# Nanobody mutations at the surface of Sulfolobaceae HypC

The binder covers a surface of the hydrogenase expression/formation protein HypC, from Sulfolobaceae, where β-strands lie beside two helical segments and their connecting loops. It is a 116-residue nanobody (VHH), and both its CDR loops and its framework face the target. All structures here are predictions, and every effect comes from comparing computed interfaces, not from measurement.

Target sequence: MEYDPYDIAHVGKIIEIQGEEARVDFNGIIRNVKISLVNAKVGDYVLVHAGYAIKVLNAEEVEEDLKNKLKSLLSD

Starting nanobody: EVQLQASGGGLVQAGGSLRLSCAASRSIFSVLLSGWYRQAPGKQRELVASIIDNGDTIYPDSVKGRFAISRDNAENTVYLQMNSLKPEDTAVYYCNTIYDNLREFWGQGTQVTVSS

Numbering is sequential along each chain and follows no antibody scheme. Every mutation is in the binder. Each mutant is built on and compared with the baseline, the best design up to that point.

## CDR1 and CDR3 against the strands and helices

Leu33→Ala shortens a CDR1 side chain that rests on the target's strand residues His49 and Ile54. The binder's predicted hold on the target is about the same, and the baseline stays. The alanine has no consistent contact and the nanobody adopts a different pose, which may offset the missing bulk.

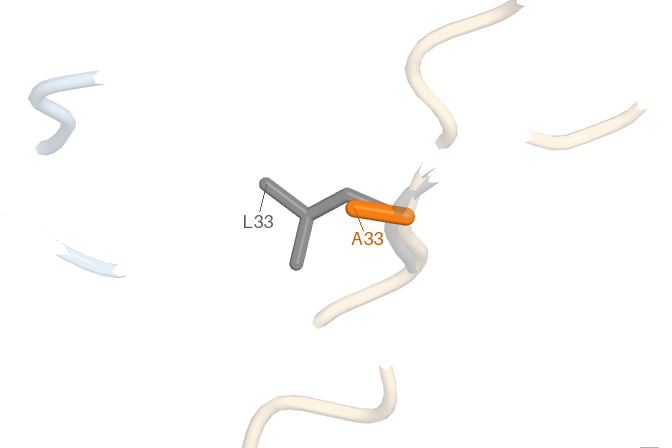
Leu33→Ala, with the old binder overlaid on the new pose, the old side chain gray and the new one orange; target residues, blue in the close-ups, are too distant to appear here. Only one of the repeated predictions is pictured each time, with dashes for its possible hydrogen bonds; some don't hold up in repeat predictions, and the text doesn't count them.

Glu104→Val replaces a CDR3 acid that lies against target Ile8, in the helix near the N-terminus. The computed verdict on binding is steady, and the mutation is not kept. Valine makes no lasting contact, suggesting that the glutamate contributes little.

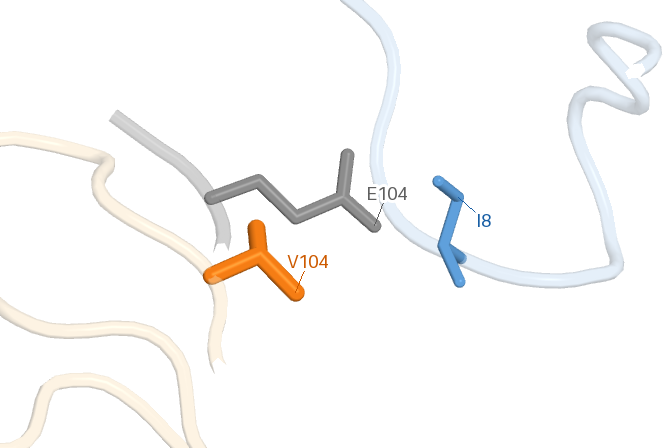
Glu104→Val beside target Ile8.

Leu32→Ile moves the branch point of a CDR1 side chain that leans on target Lys55. In predicted binding, this is an improvement, and it becomes the baseline. Isoleucine touches the same lysine, so the contacts do not explain the gain.

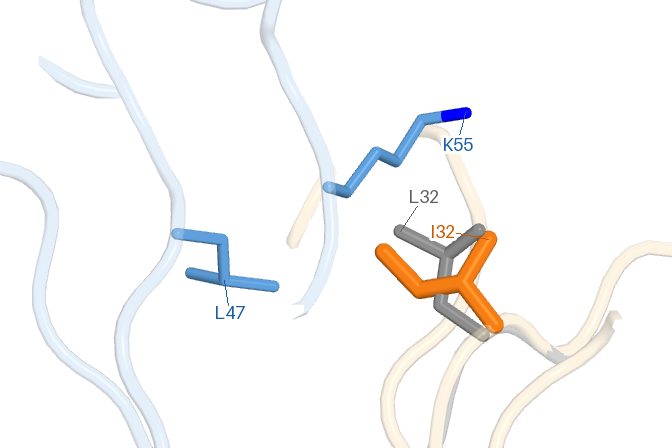
Leu32→Ile with target Leu47 and Lys55.

Leu102→Ile makes the same exchange in CDR3, where leucine meets Asp65 of the target's C-terminal helix. Modelled binding is down, so leucine stays. Isoleucine only grazes target Val11, Leu47, Leu57, Glu61, Asp65 and Asn68. Branching closer to the backbone probably keeps it from settling against the helix.

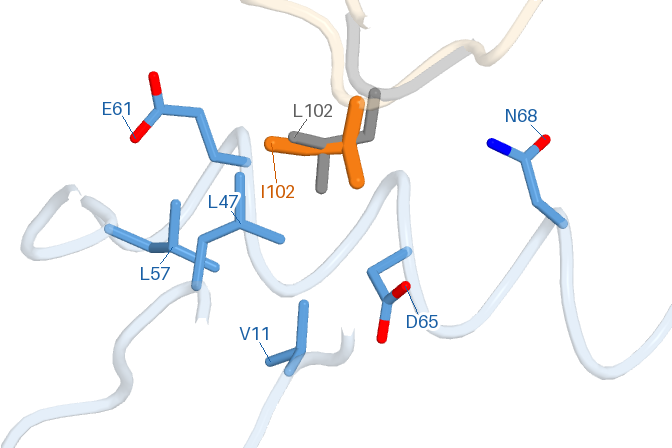
Leu102→Ile among target Val11, Leu47, Leu57, Glu61, Asp65 and Asn68.

Asn96→Phe puts an aromatic ring at the base of CDR3, where asparagine just brushes target Ile8. Predicted binding improves greatly, and this mutant is the new baseline. Phenylalanine sits firmly against Ile8, while binder Tyr37 gives up its own contact there. A large nonpolar ring likely covers the hydrophobic isoleucine better than a small amide can.

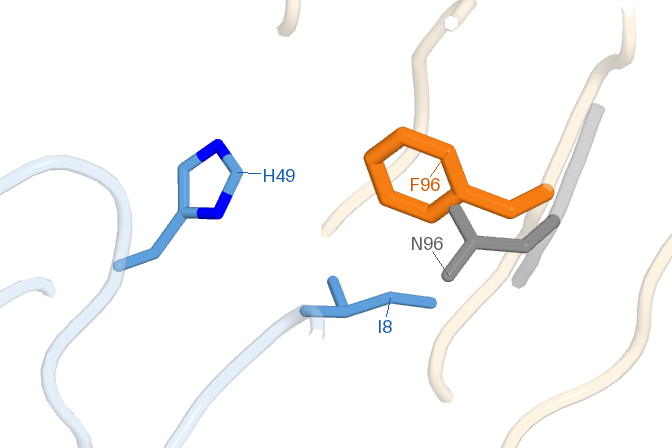
Asn96→Phe with target Ile8 and His49.

Leu33→Asn introduces an amide where leucine contacts target His49 and Ile54. Predicted affinity goes down sharply, and the mutant is discarded. Asparagine hydrogen-bonds to His49 and still touches Ile54. Binder Tyr37 and Phe96 gain contact with His49 as binder Leu47 loses it, and binder Ile32 reaches Ile54. Since alanine is tolerated, the likely cost is burying a polar group, which the hydrogen bond does not repay.

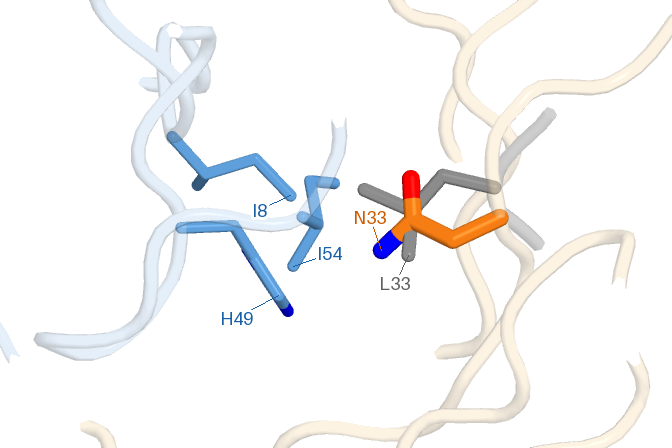
Leu33→Asn with target Ile8, His49 and Ile54.

## CDR2 and CDR3 along the flanks

Asp100→Trp enlarges a CDR3 residue that only skims target Glu61. The binder's modelled hold is essentially unchanged, and aspartate is retained. Tryptophan lies against target Glu60, a charged surface that probably offers the ring little hydrophobic burial.

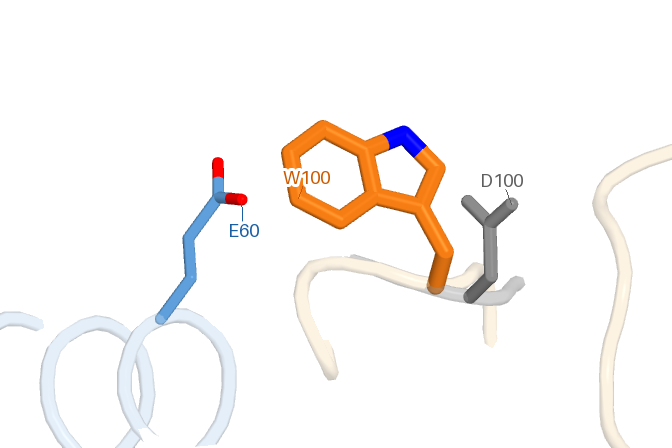
Asp100→Trp beside target Glu60.

Ile58→Lys places a positive charge in CDR2, where isoleucine rests on target Tyr52. The computed verdict on binding is much worse, and the baseline stands. The complex cannot be placed reliably, so new contacts are unknown. Plausibly, a flexible, charged chain is a poor substitute for compact hydrocarbon against the tyrosine ring.

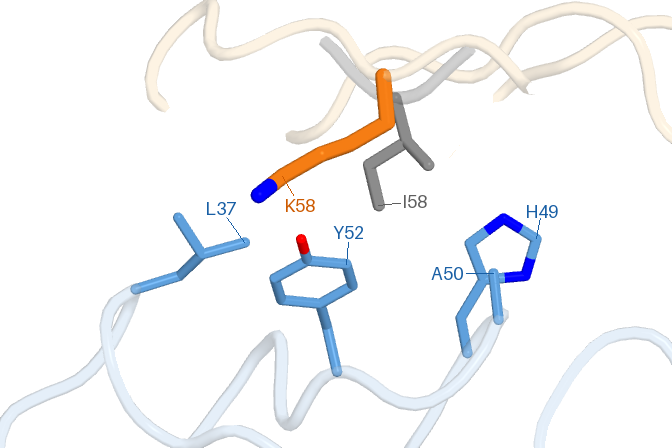
Leu37, His49, Ala50 and Tyr52 of the target around Ile58→Lys, with the mutant overlaid on the earlier pose.

Leu33→Ala + Glu104→Arg trims the CDR1 leucine on target His49 and Ile54 and reverses the charge beside target Ile8. In predicted binding, the pair is a step forward, and both mutations enter the baseline. Ala33 only brushes Ile54. Arg104 lies along target Pro5, Tyr6 and Ile8, hydrogen-bonds to the Ala9 backbone and forms a salt bridge with Asp65.

Elsewhere, binder Gln39 hydrogen-bonds to target Tyr3, binder Asp56 meets target Leu37, and binder Tyr37 takes over from binder Leu47 at target His49. Arginine's reach across both helices is an attractive explanation, but this mutant cannot separate the two mutations.

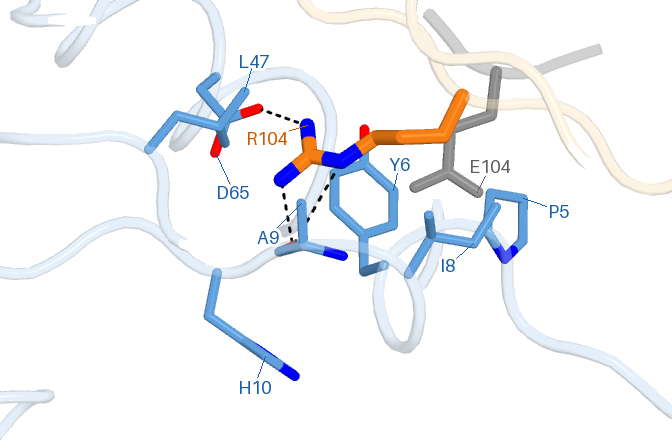
Glu104→Arg with target Pro5, Tyr6, Ile8, Ala9 and Asp65.

Asp56→Ser + Ile98→Val shortens a CDR2 residue on target Leu37 and a CDR3 residue on target Ile8 and His49. Modelled binding is flat, and neither is adopted. Ser56 now just skims Leu37, and Val98 grazes target Ile8 and Leu47. Both sites seem to tolerate looser contact, although opposing effects could cancel.

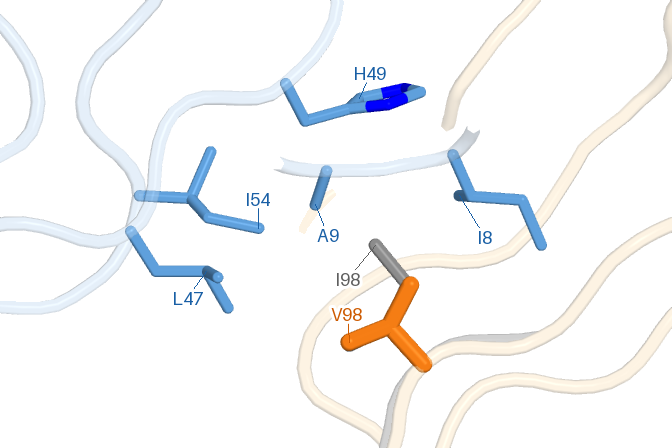
Ile98→Val with target Ile8, Ala9, Leu47, His49 and Ile54.

## The CDRs at the helices, Lys55 and Leu37

Arg104→Ser exchanges the side chain that touches target Pro5, Tyr6, Ile8, Ala9 and Asp65 for a short, neutral one. Predicted binding weakens, so arginine stays. Serine keeps only Ile8, and binder Gln39, Arg45 and Tyr94 all lose target Tyr3. This single mutation shows that arginine matters in the model, probably through its own polar bonds and by steadying the target's N-terminus against the framework.

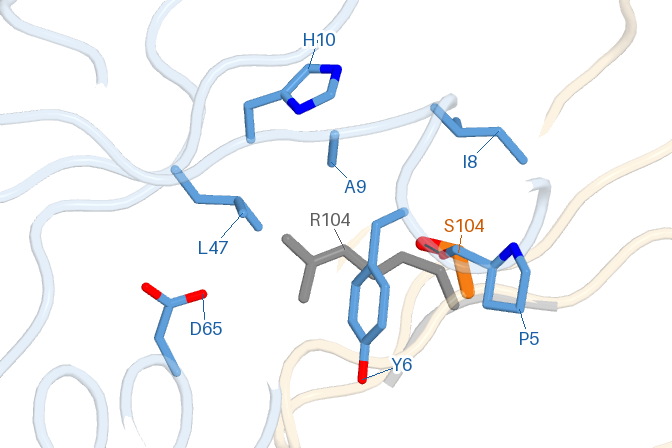
Arg104→Ser with target Pro5, Tyr6, Ile8, Ala9 and Asp65.

Ile32→Asp puts an acid where isoleucine leans on target Lys55. Predicted affinity drops steeply, and isoleucine is retained. Aspartate forms a salt bridge with Lys55 and touches target Leu47, while binder Ile52 gains target Leu37. However, binder Tyr37, Gln39 and Arg45 lose their respective contacts with target His49, Tyr3 and Asp7. The ion pair probably fails to offset the cost of desolvating a carboxylate beside a leucine and the disturbance to the framework contacts.

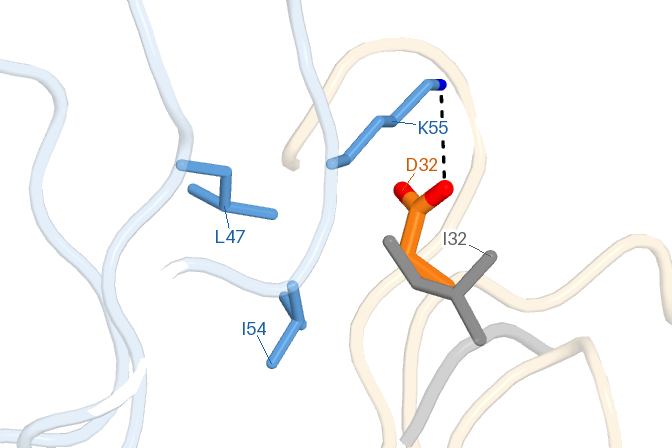
Ile32→Asp with target Leu47, Ile54 and Lys55.

Arg104→Thr + Phe105→Leu changes the arginine spanning both target helices and a neighbor that only brushes target Ile8. The binder's predicted hold is weaker, and the pair is dropped. Thr104 touches Ile8 alone, and Leu105 has no consistent partner. Binder Ile32, Tyr37 and Arg45 pick up target Leu47, Ile8 and Tyr6, respectively, but Gln39 and Arg45 let go of target Tyr3, and the Arg45 salt bridge to target Asp7 breaks. This resembles the serine mutant, though a contribution from Leu105 cannot be excluded.

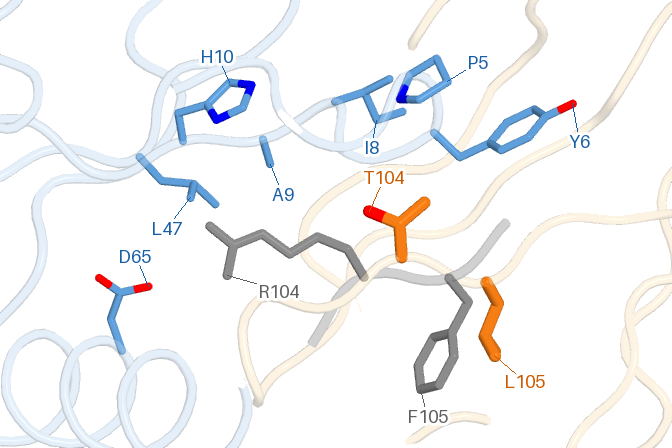
Arg104→Thr + Phe105→Leu with target Pro5, Tyr6, Ile8, Ala9 and Asp65.

Asp56→Tyr + Arg104→Met enlarges the residue on target Leu37 and replaces the arginine paired with target Asp65 by a long, uncharged chain. The computed verdict on binding is worse, leaving the baseline in place. Tyr56 contacts target Leu37 and Tyr52, hydrogen-bonding to the latter. Met104 touches target Ile8 and Ala9 but makes neither of arginine's polar bonds. Binder Tyr37 shifts from target His49 to Ile8, binder Trp106 gains target Tyr6, and Gln39 and Arg45 again lose Tyr3. Length alone seems unable to replace arginine, although the tyrosine's share is not isolated.

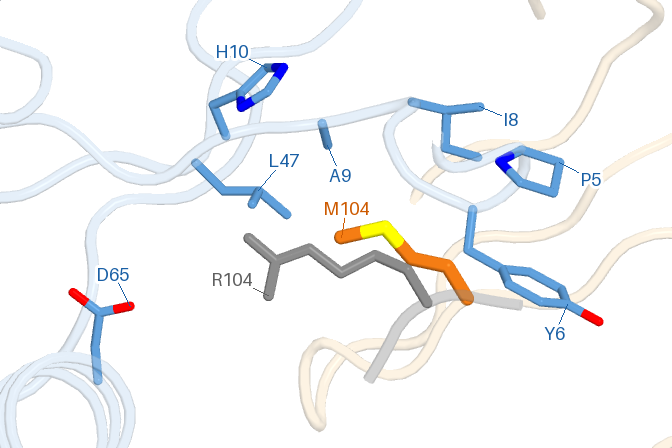
Arg104→Met with target Pro5, Tyr6, Ile8, Ala9 and Asp65.

Asn54→Ser shortens a CDR2 residue that lightly touches target Leu37. In predicted binding, it is neither a gain nor a loss, and it is not carried forward. Serine has no stable contact, consistent with a peripheral position.

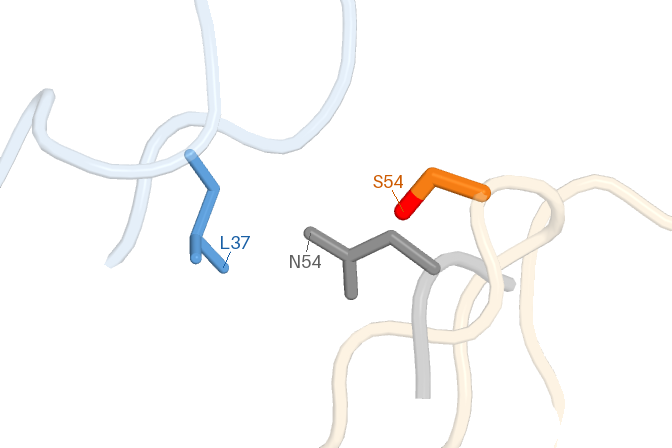
Asn54→Ser beside target Leu37.

## His49 and the C-terminal helix

Ser50→Asn + Leu102→Ser alters the CDR2 serine that hydrogen-bonds to target His49 and the CDR3 leucine lying on target Leu57, Glu61 and Asp65. Modelled binding is far down, and both mutations are rejected. No dependable arrangement of the complex emerges. Crowding at His49, loss of leucine's nonpolar surface, or both could be responsible.

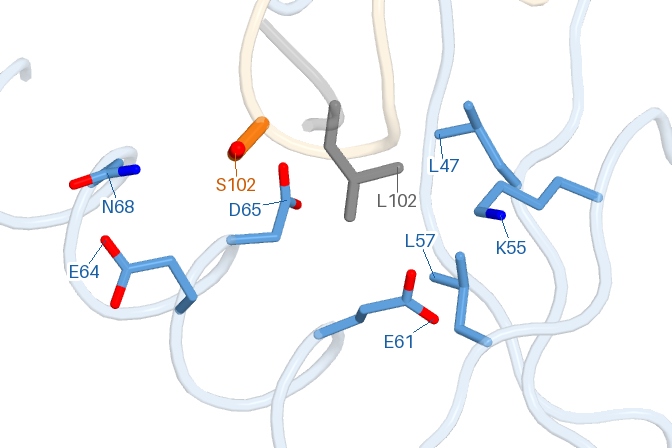
Leu102→Ser, with the mutant overlaid on the earlier pose, near target Leu47, Leu57, Glu61 and Asp65.

Leu102→Gly removes that same side chain from target Leu57, Glu61 and Asp65. Predicted binding weakens greatly, and leucine remains. Glycine just grazes target Leu47. Binder Tyr37 moves from target His49 to Ile8, and binder Trp106 loses its hydrogen bond to the backbone of target Asp4. Glycine likely leaves a gap and loosens CDR3; together with the isoleucine result, this suggests that both leucine's bulk and its shape matter.

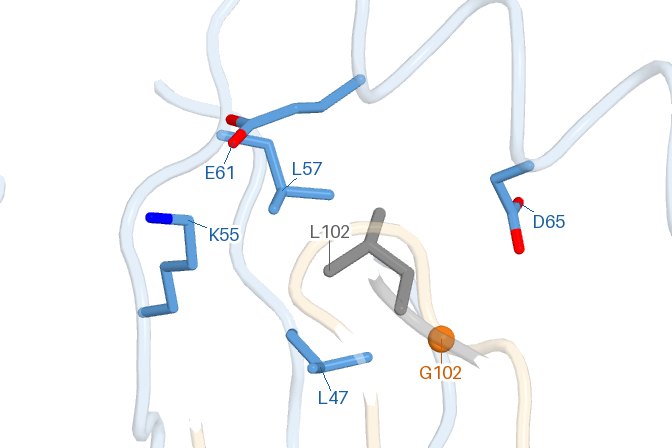
Leu102→Gly with target Leu47, Lys55, Leu57, Glu61 and Asp65.

## What the HypC surface favors

The best design carries Leu32→Ile + Leu33→Ala + Asn96→Phe + Glu104→Arg. Its predicted binding is far better than that of the starting nanobody, and its interface is modelled with confidence.

Final nanobody: EVQLQASGGGLVQAGGSLRLSCAASRSIFSVIASGWYRQAPGKQRELVASIIDNGDTIYPDSVKGRFAISRDNAENTVYLQMNSLKPEDTAVYYCFTIYDNLRRFWGQGTQVTVSS

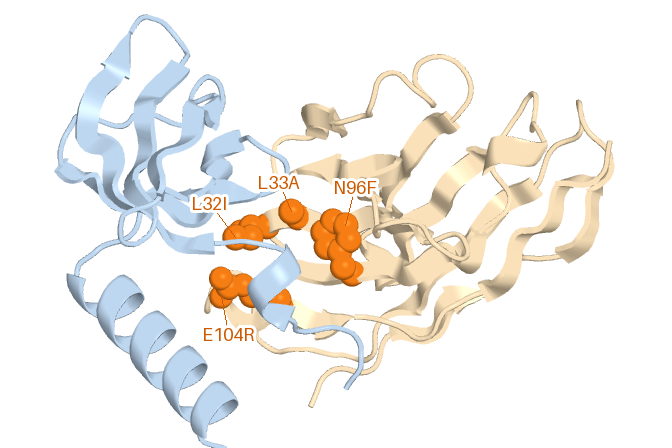
The final complex, with the target pale blue, the binder pale orange and the side chains that differ from the start as orange spheres.

The predictions favor nonpolar cover for target Ile8 and His49, supplied by an aromatic residue at binder position 96 alongside Ile98. At 104 they favor arginine, which can lie along one helix and pair with Asp65 on the other. They prefer leucine at binder 102 against target Leu57, Glu61 and Asp65, and isoleucine at 32 and 58, against target Lys55 and Tyr52.

In the final model, binder Ser50 hydrogen-bonds to target His49, with binder Tyr37 also against that residue. Framework residues Gln39, Arg45, Tyr94 and Trp106 hold target Tyr3, Asp4 and Asp7, though none of these supporting positions is tested alone. Binder positions 54 and 100 appear permissive, and 33 accepts leucine or alanine.

The predictions disfavor charge at binder positions 32 and 58, an amide at 33, isoleucine or glycine at 102, and short or uncharged replacements for Arg104. On this surface, a new hydrogen bond or salt bridge can accompany much weaker predicted binding when it takes the place of a hydrophobic side chain.